The surface this nanobody covers on endoplasmic reticulum resident protein 27 is built from helices, strands and loops, and it mixes aromatic side chains with acidic and basic ones.

Target sequence: MLLLLVVSLLVICSTAEDKEITLPRLTDISAAETFIDSAEVVIIGFFETDGQLGFNEFLAAVEEVKSLPAALCSEKEVWAKYSIVSDTISVFRKADLNQQNLEPAKAQNLDKDGVVRFFIINNVRYITEYNQVSAVGLFQSKVKVHLVLFANRGSDNYSELKEQVGSLAPRYTGKMLFVLINGKDEANAQAIEYFKLKSRDLPRVGLYDAESDKTWLMGPGEISAERVQNFCDSFLSGELQKEKETGEPELKSEL

Starting nanobody: EVQLVESGGGVVQPGRSLRLSCAASGFTLSDAAMSWVRQAPGKGLEWIGDIWLLGSTNYNPSLKSLVTISRDDSTNTLYLQMNSLRAEDTAIYYCAKIGSFITGEFALWGKGTLVTVSS

Predicted structure:
Amino acid sequence: MLLLLVVSLLVICSTAEDKEITLPRLTDISAAETFIDSAEVVIIGFFETDGQLGFNEFLAAVEEVKSLPAALCSEKEVWAKYSIVSDTISVFRKADLNQQNLEPAKAQNLDKDGVVRFFIINNVRYITEYNQVSAVGLFQSKVKVHLVLFANRGSDNYSELKEQVGSLAPRYTGKMLFVLINGKDEANAQAIEYFKLKSRDLPRVGLYDAESDKTWLMGPGEISAERVQNFCDSFLSGELQKEKETGEPELKSEL
Amino acid sequence: EVQLVESGGGVVQPGRSLRLSCAASGFTLSDAAMSWVRQAPGKGLEWIGDIWLLGSTNYNPSLKSLVTISRDDSTNTLYLQMNSLRAEDTAIYYCAKIGSFITGEFALWGKGTLVTVSS
Repeated sequence: MLLLLVVSLLVICSTAEDKEITLPRLTDISAAETFIDSAEVVIIGFFETDGQLGFNEFLAAVEEVKSLPAALCSEKEVWAKYSIVSDTISVFRKADLNQQNLEPAKAQNLDKDGVVRFFIINNVRYITEYNQVSAVGLFQSKVKVHLVLFANRGSDNYSELKEQVGSLAPRYTGKMLFVLINGKDEANAQAIEYFKLKSRDLPRVGLYDAESDKTWLMGPGEISAERVQNFCDSFLSGELQKEKETGEPELKSEL
Repeated sequence: EVQLVESGGGVVQPGRSLRLSCAASGFTLSDAAMSWVRQAPGKGLEWIGDIWLLGSTNYNPSLKSLVTISRDDSTNTLYLQMNSLRAEDTAIYYCAKIGSFITGEFALWGKGTLVTVSS
């Protein structure tokens, strides 16, 4: 229902002004590699020609989500590199080294709103704010481990914590997805309680492993890049999982 | 060897109360979000409510005045209290573990316990 209202607004904007959408065309593999590396999330429309099924819907969706860089590609050498065999709309994302594809020919009655939804779901970044839509993209990823910053929007240090924690995310590309959960959003109350937290306990840092459905919390106190990095590294080494299985950390012999 | 076992079902007269139990083994109930679901003869599944890790509960609005979900962590047992039972409450009652805090899909189901409300 909401997507239908958005479609109506975009159609009005399209008809109010005859604006030509001028997207770069990727003519070789080097150009495609450069484009894909140019941002955290990019979109490529792989179409043989401008008249193919889904092409107009793709252009309309790109116009609506202007914040995402987009390009076109008709060069079959490039298609082969990215395993494209038919007209395809693709989202490439650095955070999990992932390529997500939507083939107009396999979609039932694909419209602009369907393409917009595909872009929004797949807008997975180095740090992604959690909500019902972004959760879909986060859990579709092959990266099953989430580093989670819980923070209350509007608190004095919210933006500083987001930036500090988010700056670590490139270090864990392909190993962890970094997620921000806003404690002031009532819709997030269950996600926060899954870590045995309430909004008054925030800010906190946790880790979720979707494969085992287990959670860990970094100890209370100041959240620093060093502490968060050590927490992430302790999971990757297997040490954090040993603590949960045995209870107390073995390294805690002094105070 | 993770499992859920419901008990406490049976034949009960209309207007009476009944408490169902769900014994969990192989995991700690307070580390999971748990749900009660029922299925009346010839009907689909109906969600009754859930209880989350710190004890927060949510209920189907049509049932909230008639049911209470609770958990005893010392016995690792989940409860469903049902009051003022009616013939339409006749169903198989299941407890289920929610397997993902995002999707709410049920990862583990009990075998169910039959409640028959009949005079």

The structures here are computed, so every effect on binding is a prediction, not a measurement. Numbering runs sequentially along each chain, without an antibody scheme. At the start, the binder's CDR2 lies against target residues Gln190, Glu193, Tyr194, Lys196 and Lys198, while CDR3 meets the target's Tyr130, Phe139, Tyr194 and Tyr208. Each variant carries one edit to the binder and is compared with the parent, the best design so far.

What does p.Gly55Tyr do in CDR2? The parent's Gly55 makes a backbone hydrogen bond to target Glu193. The edit is predicted to weaken binding greatly, and glycine stays. The variant has no reliable modelled pose. Possibly the loop needs a backbone shape that glycine adopts easily, or lacks room for a ring.

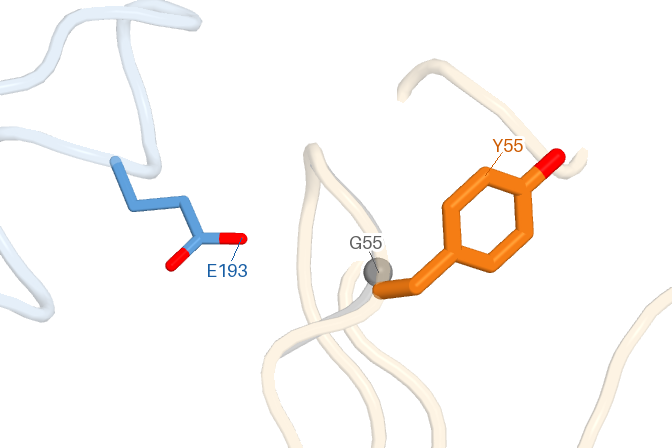
The p.Gly55Tyr variant is laid onto the parent's pose near target Glu193, with the old residue gray, the new one orange and the target blue. The close-ups each come from a single predicted structure, whose polar contacts are dashed; the text follows the consensus of the predictions, so the two can differ.

How does p.Phe101Glu fare in CDR3? Phe101 nestles among target Tyr130, Phe139, Ala191, Tyr194 and Tyr208. This variant is expected to be a far weaker binder and is set aside. It cannot be placed on the target with confidence, probably because a carboxylate is costly to bury among aromatic rings and cannot replace the phenyl ring's broad contact.

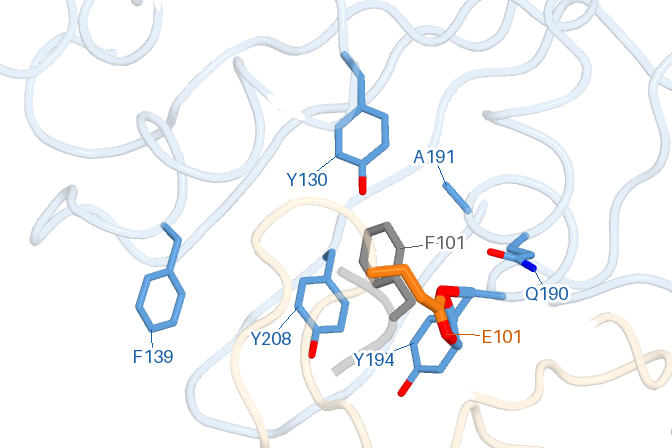
The p.Phe101Glu edit is shown among target Tyr130, Phe139, Ala191, Tyr194 and Tyr208.

What follows from adding an amide to CDR3 with p.Gly99Asn? Gly99 only grazes target Tyr194, Tyr208 and Asp213. By the model, the variant is about as likely to bind as the parent, which is retained. Asparagine brushes the same residues just as lightly, suggesting that a side chain fits here but that this one adds little.

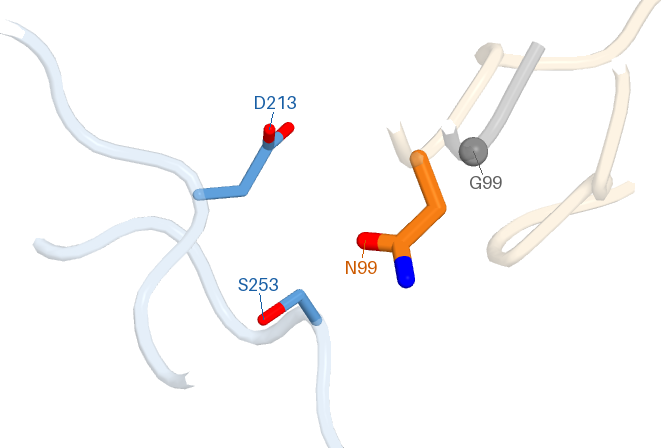
Target Asp213 and Ser253 are drawn with p.Gly99Asn.

And what about p.Gly99Lys? It replaces the same glycine, at the fringe of target Tyr194, Tyr208 and Asp213. The edit is predicted to strengthen binding, and the variant becomes the parent. Lys99 makes a backbone hydrogen bond to target Tyr194, so it may help by settling the loop against the helix. Its positive charge could also suit nearby target Asp213, though no salt bridge between them appears.

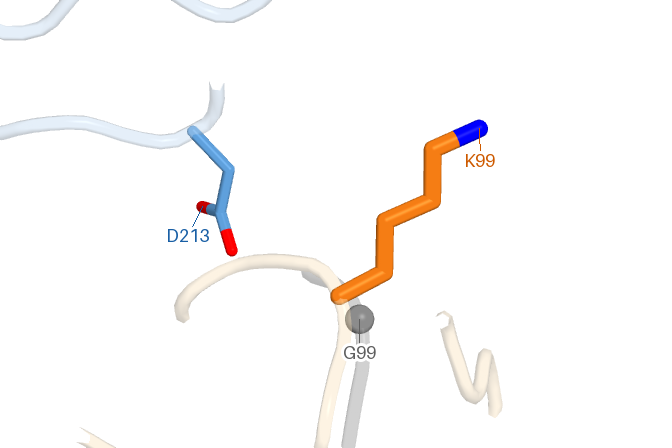
The p.Gly99Lys edit appears with target Asp213.

How does p.Leu53Met affect CDR2? Leu53 rests against target Tyr194 and Lys196. A much weaker binder is expected, so leucine is kept. Methionine still touches both residues and also reaches target Glu193, so the contacts do not explain the loss. Its flexible, unbranched chain may brace the loop less well.

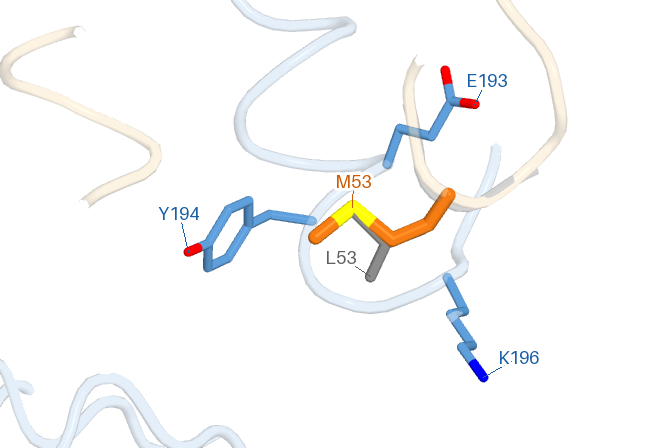
Target Glu193, Tyr194 and Lys196 are shown around p.Leu53Met.

What happens with p.Ser56Gly? Ser56, in CDR2, hydrogen bonds to target Glu193 through both backbone and side chain. The model makes this variant far less likely to bind, and it is dropped. No dependable pose emerges. Glycine removes a hydroxyl suited to the target's carboxylate and probably loosens the loop as well.

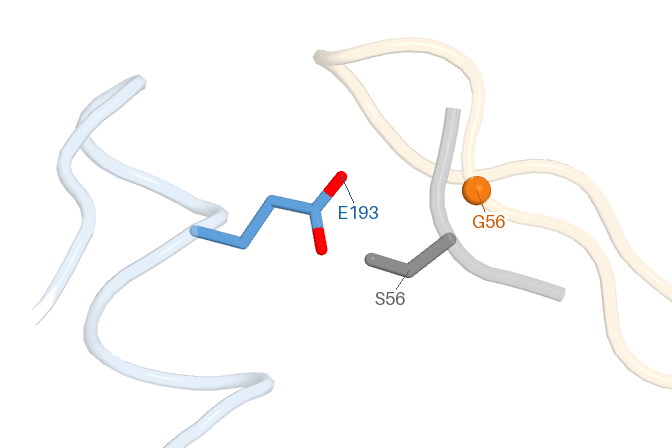
The p.Ser56Gly edit is shown beside target Glu193.

Where does p.Leu53Val leave the design? The leucine it replaces lies on target Tyr194 and Lys196. Binding is predicted to weaken sharply, and the parent stands. The variant's placement is uncertain, but valine is shorter and branches next to the backbone, which suggests that shape matters here beyond being hydrophobic.

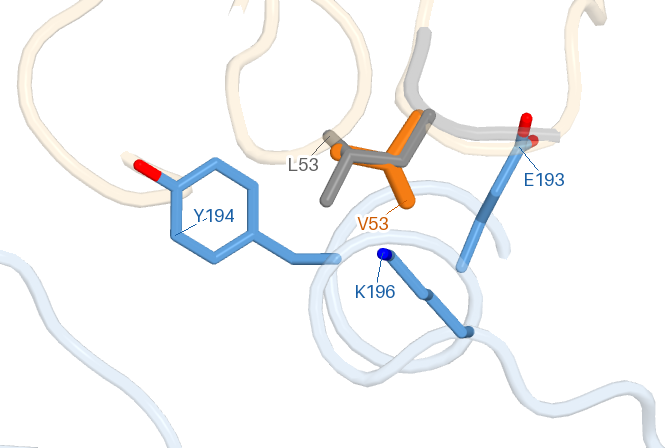
This view shows p.Leu53Val with target Glu193, Tyr194 and Lys196.

What is the effect of p.Leu54Asp, next door in CDR2? Leu54 makes a backbone hydrogen bond to target Glu193 and lies along that residue, Lys196, Leu197 and Lys198. The variant is expected to be a far weaker binder and is not kept. Modelling yields no trustworthy arrangement. Although the lysines might seem to invite an acid, leucine probably uses their hydrocarbon stems, and aspartate would bring a negative charge close to target Glu193.

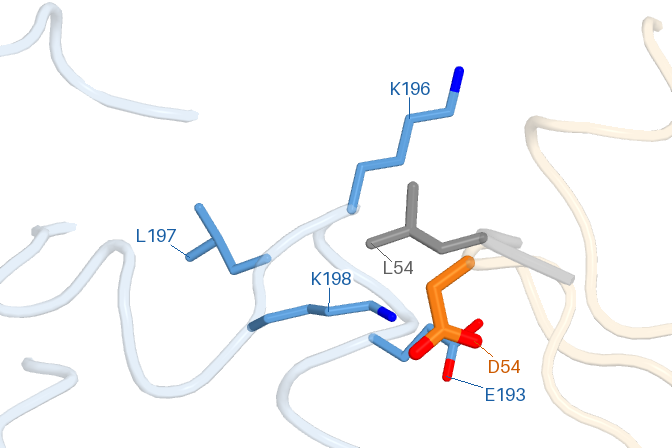
The p.Leu54Asp variant is laid onto the parent's pose beside target Glu193, Lys196, Leu197 and Lys198.

What comes of p.Ile102Gln in CDR3? In the parent, Ile102 leans on target Phe139. By the model this variant is more likely to bind, and it becomes the parent, carrying Lys99 along. Gln102 touches target Ala135 as well as Phe139, while the binder's Lys99 loses its backbone hydrogen bond to target Tyr194. Glutamine's longer reach may fit this surface well enough to outweigh that loss.

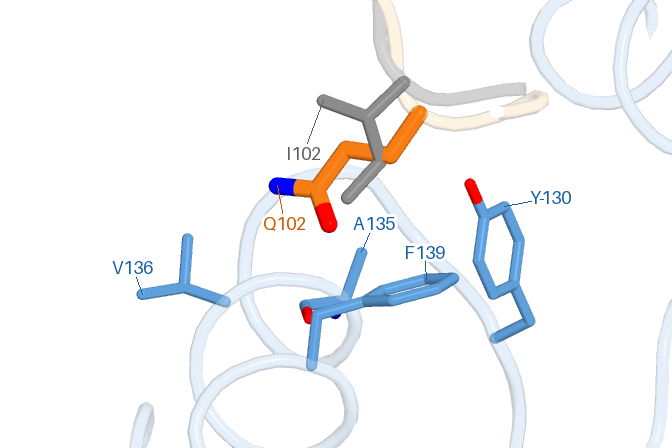
Target Tyr130, Ala135, Val136 and Phe139 are drawn around p.Ile102Gln.

How does an aromatic ring fare in p.Leu53Tyr? In this parent, Leu53 contacts target Tyr194 and Lys196 and also makes a backbone hydrogen bond to Glu193. The edit is predicted to weaken binding severely and is discarded. With no reliable pose to inspect, one plausible reading is that the bulky ring pushes CDR2 away from its hydrogen-bonding partner.

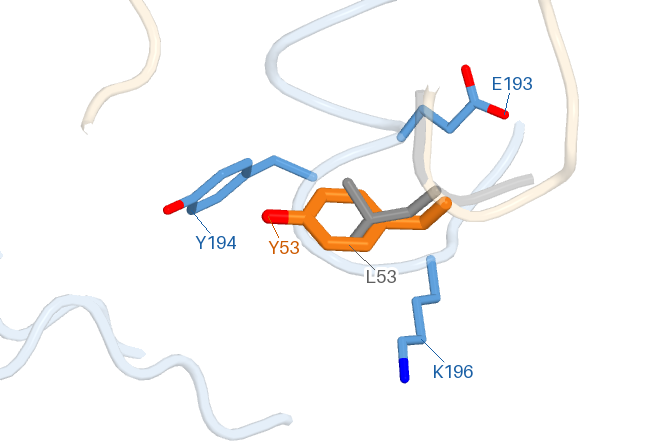
The p.Leu53Tyr edit is pictured with target Glu193, Tyr194 and Lys196.

How does the same ring fare in p.Gln102Tyr? Gln102 sits against target Ala135 and Phe139. A stronger binder is expected, and this variant takes over as parent. Tyr102 contacts target Phe139 and Tyr208. Elsewhere, the binder's Ser100 gains hydrogen bonds to target Tyr208 and Asp213, while its Lys97 loses a salt bridge to that aspartate. The ring likely suits its aromatic neighbours, though the rearranged polar contacts may contribute too.

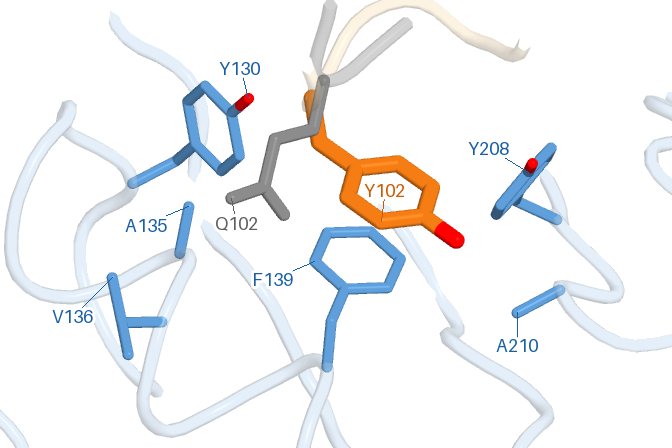
The p.Gln102Tyr edit is shown among target Tyr130, Ala135, Val136, Phe139, Tyr208 and Ala210.

What does p.Asn58Asp do at the edge of the interface? Asn58, in CDR2, makes only glancing contact with target Gln190. The variant is much less likely to bind, by the model, so asparagine remains. Asp58 is just as loosely engaged with that glutamine, but CDR3 changes. The binder's Tyr102 picks up target Tyr130 and His146, and its Thr103 meets target Phe139. Meanwhile its Ser100 loses the hydrogen bond to target Asp213, and its Phe101 loses contact with target Phe139. Those losses or the added charge may be responsible, as the local contact does not explain the result.

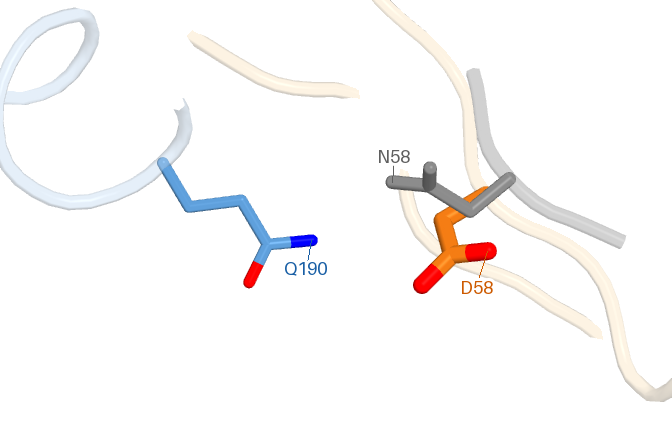
Target Gln190 is drawn beside p.Asn58Asp.

What happens to CDR2 with p.Leu53Pro? Leu53 has its backbone hydrogen bond to target Glu193 and its side chain against Tyr194 and Lys196. Binding is predicted to weaken greatly, and the edit is not carried forward. Proline touches all three residues, but the hydrogen bond is gone and the pose shifts. The binder's Ala33 meets target Tyr194, its Phe101 reaches target Phe195, and its Lys97 regains the salt bridge with target Asp213. Hydrogen bonds vanish from binder Ser56 to target Lys198 and from binder Ser100 to target Tyr208 and Asp213. Proline's rigid backbone, which has no amide hydrogen, probably changes how the loop sits.

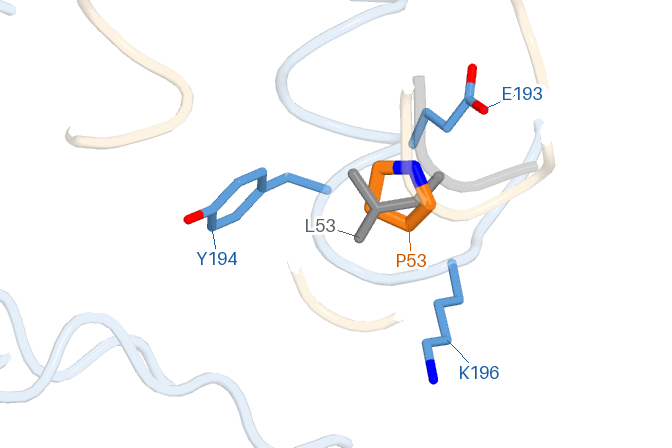
This close-up shows p.Leu53Pro with target Glu193, Tyr194 and Lys196.

What does p.Phe101Glu do with Lys99 and Tyr102 now in the binder? Phe101 still lies among target Tyr130, Phe139, Ala191, Tyr194 and Tyr208. Again the variant is expected to be a far weaker binder, and phenylalanine stays. No convincing pose is found, which suggests that the edited neighbours cannot make up for a charge in this hydrophobic pocket.

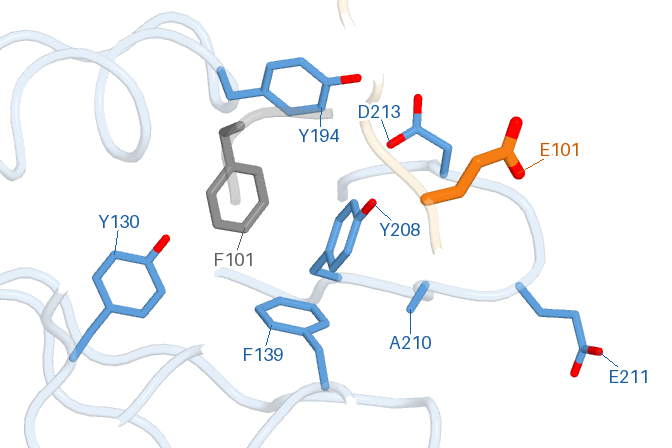
The p.Phe101Glu variant is laid onto the parent's pose near target Tyr130, Phe139, Tyr194, Tyr208 and Asp213.

Which design ranks highest overall? It carries p.Gly99Lys and p.Ile102Tyr, the latter reached by way of glutamine, and is expected to be a far stronger binder than the start.

Its sequence: EVQLVESGGGVVQPGRSLRLSCAASGFTLSDAAMSWVRQAPGKGLEWIGDIWLLGSTNYNPSLKSLVTISRDDSTNTLYLQMNSLRAEDTAIYYCAKIKSFYTGEFALWGKGTLVTVSS

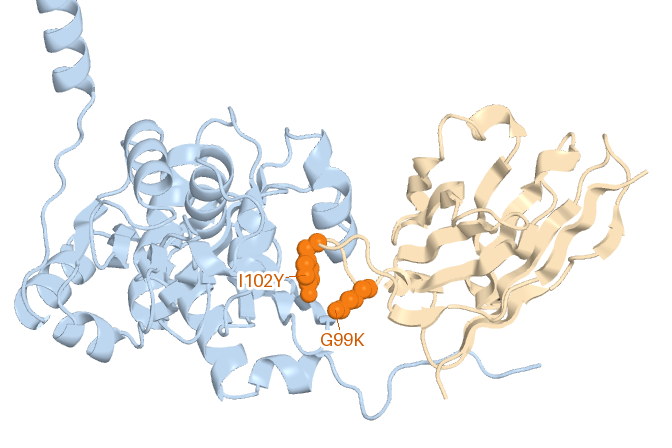
The whole final complex shows the target in pale blue and the binder in pale orange, with side chains that differ from the start as orange spheres.

What does this target want from a binder? The predictions favor a CDR2 whose backbone, from Leu53 through Ser56, hydrogen bonds to target Glu193. They favor leucines at binder positions 53 and 54 to cover target Tyr194 and the adjoining lysine-bearing loop, glycine at 55, and a serine hydroxyl at 56. The binder's Trp52 lies on the target helix and its Asp31 pairs with target Lys196, though neither is varied here.

In CDR3, the predictions favor Phe101 in the aromatic pocket, tyrosine at 102 over glutamine and glutamine over isoleucine, and lysine at 99, whose lasting role the contacts leave unclear. The binder's Ser100 adds hydrogen bonds to target Tyr208 and Asp213. They disfavor acids at binder positions 54, 58 and 101, a bulky ring at 55, glycine at 56, and methionine, valine, tyrosine or proline in place of Leu53.